Substitutions in a minibinder against a Nocardiaceae cupin domain-containing protein

The target is a cupin domain-containing protein from Nocardiaceae.

Target sequence (possibly a single domain): MHTISAHQLPIVLQDGEFELRMREEGDMIVNFVKMPAGANFVEPFSHLDGGRCQCPHYGYVLKGRIYTDSEAGRQTYNAGDVFYWAPGHVPGAIDDSEYVDFAPKAEFLELIDGVRKAMGG

Starting binder sequence: SSLEEEVERALDDLYEVLMGFVENSGTFENRMAMVLAFVLVMHAEEGEYDEARRVLEKWKAIFRDRPRMMRRIDEVERVFEAFLEAVRRAS

Predicted structure:
């Protein structure tokens, strides 16, 4: 039996109950994100141009309730929701939440380098 | 047992559907199908078959008026249902 596995990039964020894990899947990166209530990506994205992620995300909420902020305002997502996050978003958690998403590898690796710098990593 | 081998092979088939979409991930439809297949494999590995069916039904409901998307969902469904049948026979 094969499980889903990919070449793992270093974990970018580990902070208490906040957890970001990655696996490479071809030309995409899959992300597993665990966020405690009230956590968000404002500070991790602070070094990005405009403070927003420009990488498109395709995903699904496993647990809890999350949101994204963009120029269009805030969109919220509950467990069981499918989402597409267009470029220009900043995610956060309303409740203790878990989600999975895919993003194009090249764009996402550049994002993660900036996030590590913002978090002092 | 050969029944356990059938389940493992059927899960491998679902994984191969996922990898097919990963390898052809240039379109919105293939990217969303990739998400679906990944979530189904994840639930299947944890034995969460009712949850997986609910995910599949949700995708079908969201995209029912989108023929290109439905073709991908139907492909994933066919392989996932074969996996569930193998699990049923082995249980």
């Amino acid at each position: 039996m094969h499980t889903i596995s990919a070449h793992q990039l270093p974990i970018v964020l580990q902070d208490g109950e906040f957890e970001l894990r990655m696996r490479e899947e071809g030309d995409m990166i899959v992300n597993f994100v665990k966020m405690p209530a009230g956590a968000n990506f404002v500070e991790p994205f602070s070094h990005l141009d405009g403070g927003r992620c420009q990488c498109p995300h395709y995903g699904y909420v496993l647990k809890g309730r999350i949101y994204t902020d963009s120029e269009a305002g805030r969109q919220t997502y509950n467990a069981g929701d499918v989402f597409y996050w267009a470029p220009g978003h900043v995610p956060g958690a309303i409740d203790d939440s878990e989600y999975v998403d895919f993003a194009p590898k090249a764009e996402f690796l550049e994002l993660i380098d900036g996030v590590r710098k913002a978090m002092g990593g | 047992s050969s029944l356990e081998e059938e389940v493992e092979r059927a899960l491998d088939d679902l994984y191969e559907v996922l990898m097919g979409f990963v390898e052809n991930s240039g379109t919105f439809e293939n990217r969303m199908a990739m998400v679906l297949a990944f979530v189904l494999v994840m639930h299947a590995e944890e034995g969460e078959y009712d949850e997986a069916r609910r995910v599949l039904e949700k995708w079908k409901a969201i995209f029912r008026d989108r023929p290109r998307m439905m073709r991908r969902i139907d492909e994933v469904e066919r392989v996932f249902e074969a996996f569930l049948e193998a699990v049923r026979r082995a249980s």

All structures and outcomes here are computational predictions, and none is a laboratory measurement.

1. The binder mutant F28W ranks about level with the starting design, which remains the reference, meaning the best design so far. Phe28, in binder helix 2, lies against target Tyr58 and Tyr84. Tryptophan keeps only Tyr84, and binder Arg31 loses contact with target Met28. The larger ring may compensate at Tyr84, but it offers no net advantage.

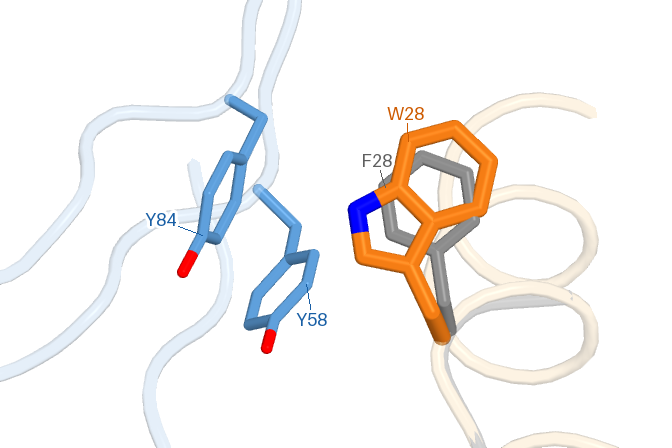
F28W near target Tyr58 and Tyr84, with the old side chain in gray, the new one in orange and target residues in blue. Each close-up shows one of several predicted models, with close polar atoms joined by dashes; the description keeps to bonds found in a majority of the models.

2. V41R leaves predicted affinity essentially unchanged and is not kept. Val41, in binder helix 2, touches target Ile4, whereas arginine hydrogen-bonds to target Thr3. Binder Val22 and Met32 also gain contacts with target Gly26 and Tyr84, respectively. Exchanging a nonpolar contact for a polar one along the target's N-terminal segment appears to be an even trade.

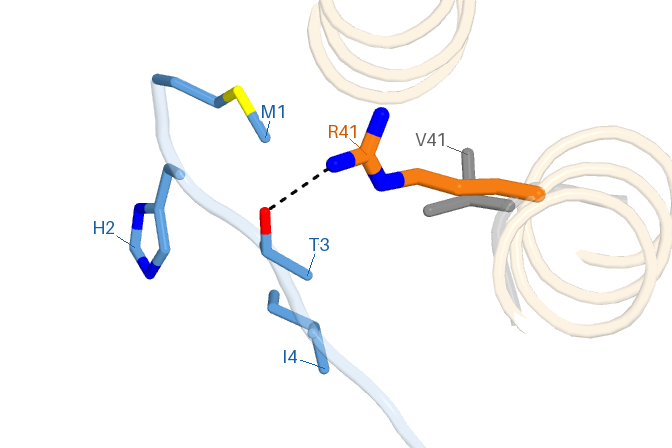
V41R alongside target Met1, His2, Thr3 and Ile4.

3. M32Y is predicted to be harmless, without improving on the reference. Tyrosine meets target Tyr58 and Val82 from helix 2, as methionine does. Elsewhere, binder Glu46 gains a hydrogen bond to target Ser5, while binder Lys58 loses its bond to the target Gly80 backbone. Binder Phe28 and Arg31 also part from target Tyr84 and Met28, respectively, so gains and losses may cancel.

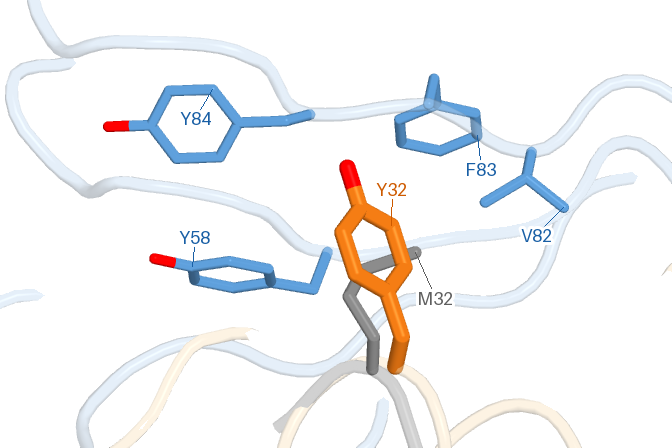
M32Y with target Tyr58, Val82 and Tyr84.

4. With D12E, the ranking is about the same and the reference stands. Asp12, in binder helix 1, only grazes target His2, while the longer glutamate rests against target Met1. Chain ends are often mobile, which may be why this contact adds little.

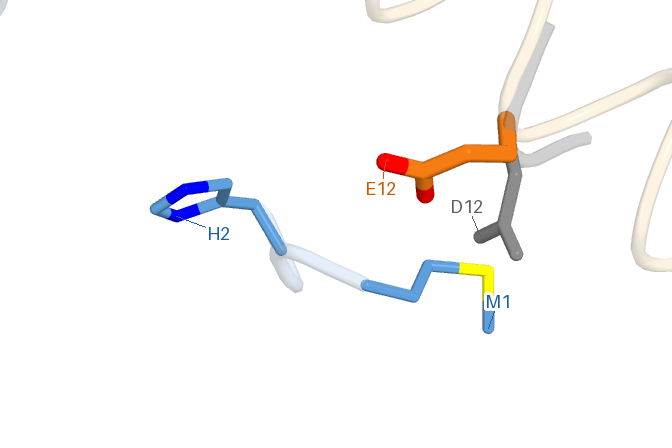
D12E next to target Met1 and His2.

5. R31P is predicted to destabilize the complex and is set aside. Arg31, in binder helix 2, lies along target Met28 and Tyr58 and hydrogen-bonds to the latter. Proline still touches that tyrosine but loses the bond and the methionine contact. Although binder Asp12 now reaches target Met1, binder Phe38 separates from target Val100, and binder Trp59 from target Tyr60 and Val82. Proline lacks a backbone amide hydrogen and may distort the helix, which could explain these distant losses.

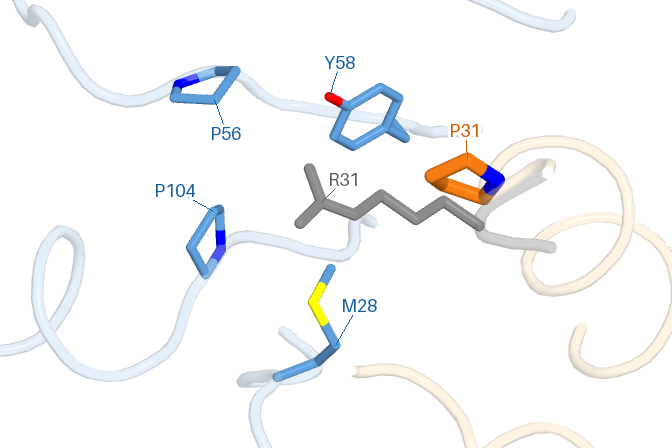
R31P among target Met28, Pro56, Tyr58 and Pro104.

6. V35Q ranks far lower than the reference. Val35, in binder helix 2, fits against Tyr58, Gly59 and Phe102 on the target's strands. The mutant cannot be placed reliably on the target, so its contacts are unknown. A plausible reading is that this snug, largely nonpolar site cannot accommodate a longer side chain whose amide needs hydrogen-bond partners.

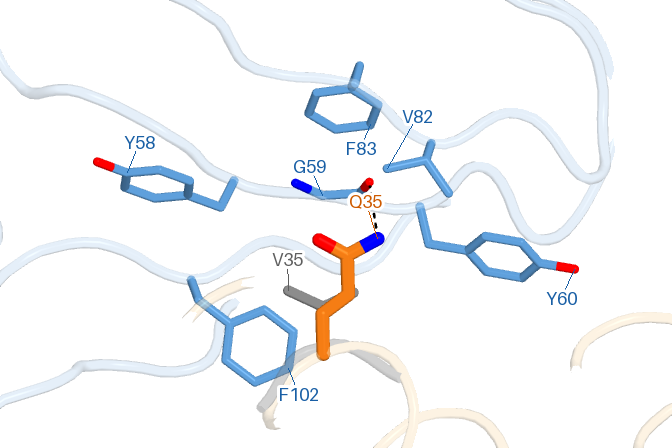
V35Q with target Tyr58, Gly59, Tyr60 and Phe102.

7. The R31F mutant is expected to be a much weaker binder and is dropped. Its bound arrangement is too uncertain for contacts to be read. Phenylalanine cannot reproduce the arginine's hydrogen bond to target Tyr58, and its rigid ring may fit poorly beside target Met28. Together with R31P, this suggests that the position favors a flexible side chain with a polar tip.

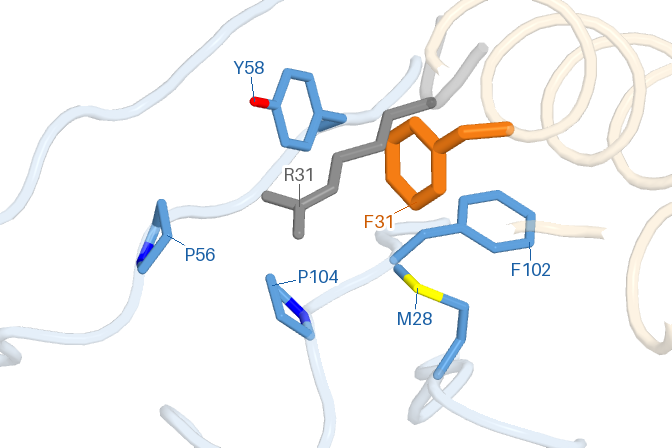
R31F among target Met28, Tyr58, Phe102 and Pro104.

8. Y15L has little effect on predicted affinity and is not carried forward. Tyr15, in binder helix 1, covers target Thr3 and Ile4, while leucine contacts target Met1 instead. The aromatic ring seems dispensable, perhaps because other binder residues also surround target Ile4.

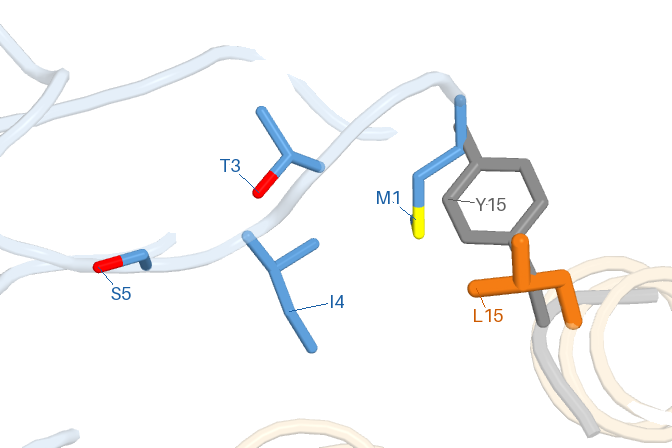
Y15L beside target Met1, Thr3 and Ile4.

9. L18Y ranks higher and becomes the reference. Leu18, in binder helix 1, reaches only target Ile4. Tyrosine retains that contact, extends to target Glu25 and Phe102, and hydrogen-bonds to the glutamate. It probably suits this boundary between nonpolar and charged surface because the ring meets the hydrophobic residues while the hydroxyl finds a polar partner.

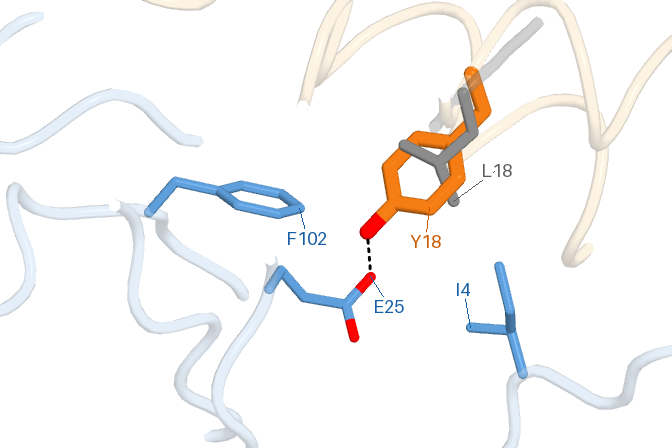
L18Y with target Ile4, Glu25 and Phe102.

10. V41M, added to the L18Y reference, is predicted to be neutral and is not retained. Methionine touches target Ile4 just as valine does, while binder Phe38 and Lys58 lose close packing with target Phe32 and Gly80, respectively. As with arginine, extra length at position 41 brings no evident benefit.

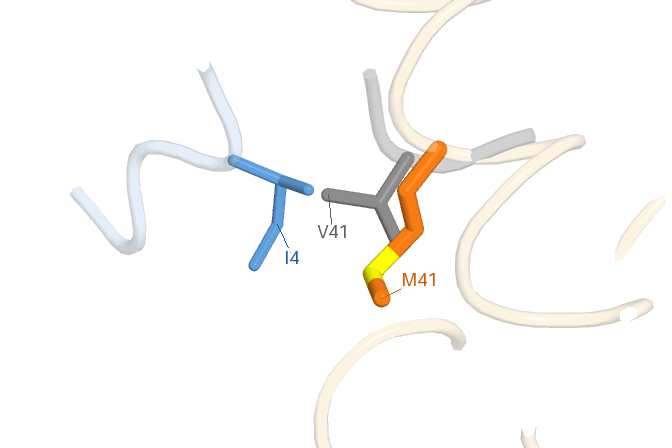
V41M next to target Ile4.

11. D12W ranks alongside the reference and does not replace it. Aspartate makes only glancing contact with target Met1 in this background. Tryptophan settles against that residue, while binder Tyr18 loses its packing against target Glu25. Even a large ring seems to gain little from the target's terminus.

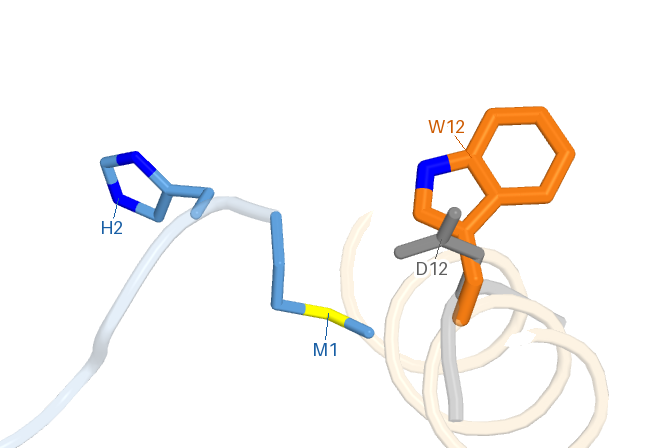
D12W near target Met1 and His2.

12. Predicted affinity is higher with K58N, which joins L18Y in the reference. Lys58, in binder helix 3, touches target Gly80, hydrogen-bonds to its backbone and forms a salt bridge with target Asp81. Asparagine replaces these with a hydrogen bond to target Tyr60, and binder Met32 gains contact with target Tyr84. A short amide loses less freedom on binding than a long lysine, and this, with the new bond, may outweigh the lost salt bridge.

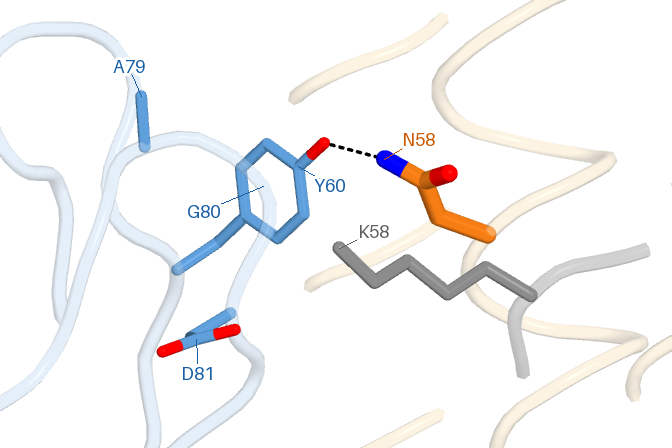
K58N with target Tyr60, Gly80 and Asp81.

13. F38Y is predicted neither to stabilize nor to destabilize the complex, so phenylalanine stays. Phe38, in binder helix 2, sits among target Ile4, Val30, Val100 and Phe102. Tyrosine preserves these contacts and adds a hydrogen bond to the target Ile4 backbone. That bond may only repay the cost of removing the hydroxyl from water.

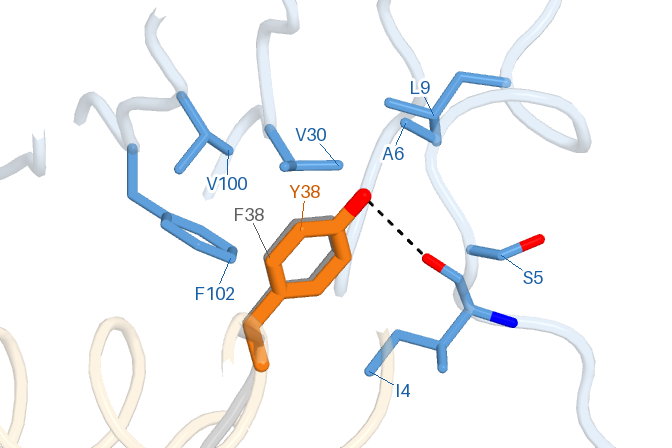
F38Y among target Ile4, Val30, Val100 and Phe102.

14. I62F is predicted to be helpful and is carried forward with L18Y and K58N. Both isoleucine and phenylalanine contact target Val82 from helix 3, and binder Asn58 now also rests against target Gly80. The broader ring may cover the valine more fully, although the contacts change too little to explain the gain with certainty.

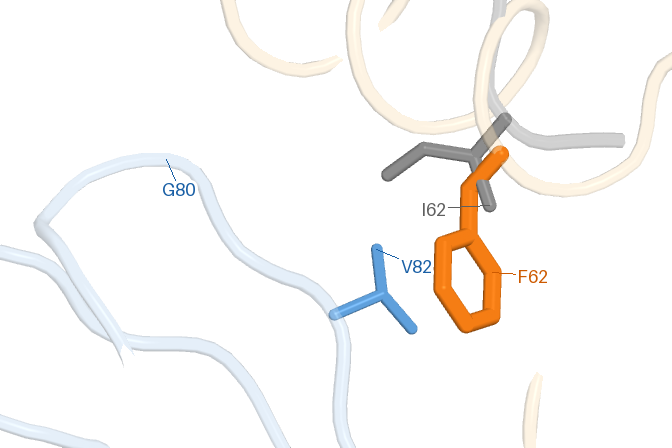
I62F beside target Gly80 and Val82.

15. The D12L mutant is expected to bind about as well as the reference, which keeps its aspartate. Leucine turns a marginal contact with target Met1 into a closer, hydrophobic one. Acidic, aromatic and aliphatic replacements thus all reach this methionine without a clear change in rank.

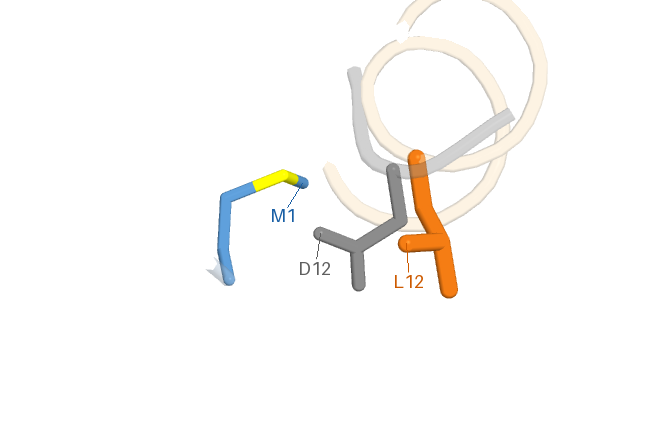
D12L next to target Met1.

16. S25P is predicted to be harmless, but brings no gain and is not adopted. Serine and proline both touch target Met28 from the loop between binder helices 1 and 2. A loop can presumably accept proline's constrained backbone more readily than helical position 31 can.

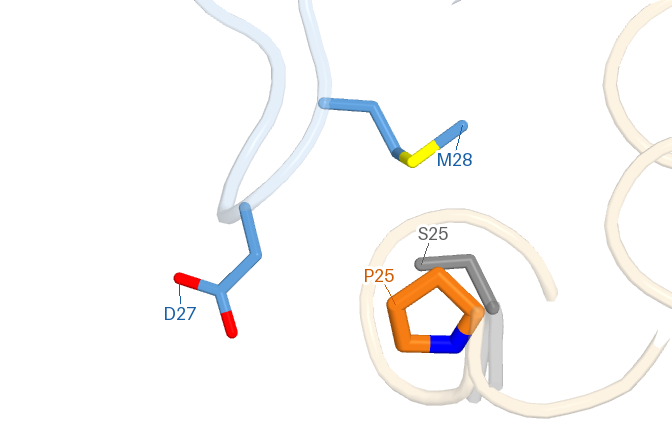
S25P near target Asp27 and Met28.

17. F38Y, now made in the reference that includes I62F, again ranks about the same and is left out. The ring keeps its contacts with target Ile4, Val30, Val100 and Phe102 and gains the hydrogen bond to the target Ile4 backbone, while binder Met42 loses contact with target Ala6. The agreement between backgrounds suggests that the hydroxyl adds little to what the ring already supplies.

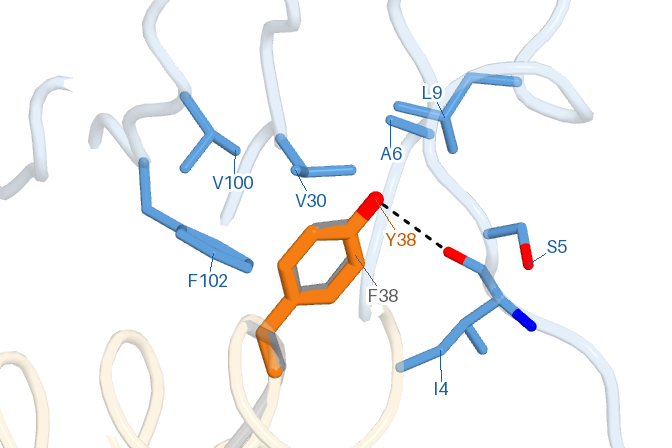
F38Y with target Ile4, Ala6, Val30, Val100 and Phe102.

The best design in the series combines L18Y, K58N and I62F. It ranks far higher than the starting design, and its interface is predicted with confidence.

Final binder sequence: SSLEEEVERALDDLYEVYMGFVENSGTFENRMAMVLAFVLVMHAEEGEYDEARRVLENWKAFFRDRPRMMRRIDEVERVFEAFLEAVRRAS

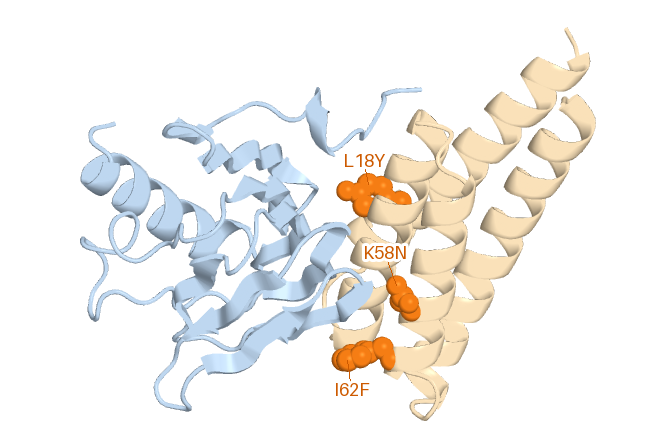
The whole final complex, with the target in pale blue, the binder in pale orange and the L18Y, K58N and I62F side chains as orange spheres.

The predictions favor a binder that lays a largely hydrophobic helix 2 across the target's strands. Position 35 appears to need a compact nonpolar side chain against target Tyr58, Gly59 and Phe102. Position 38 accepts phenylalanine or tyrosine among target Ile4, Val30, Val100 and Phe102, and position 31 does best with arginine, which bonds to target Tyr58. On the flanks, the preferred residues are tyrosine at 18, spanning target Ile4, Glu25 and Phe102, asparagine at 58, bonding to target Tyr60 and the Gly80 backbone, and phenylalanine at 62, against target Val82. Binder Glu45 bonds to the target's N-terminal segment and binder Trp59 meets target Tyr60 and Val82, though neither is tested by substitution.

Binder positions 12, 15, 25, 28, 32 and 41 tolerate the replacements examined but gain no predicted affinity from them, even when a new contact or hydrogen bond appears. The substitutions that the predictions advise against are proline at position 31 and, more strongly, phenylalanine at 31 or the longer, polar glutamine at 35.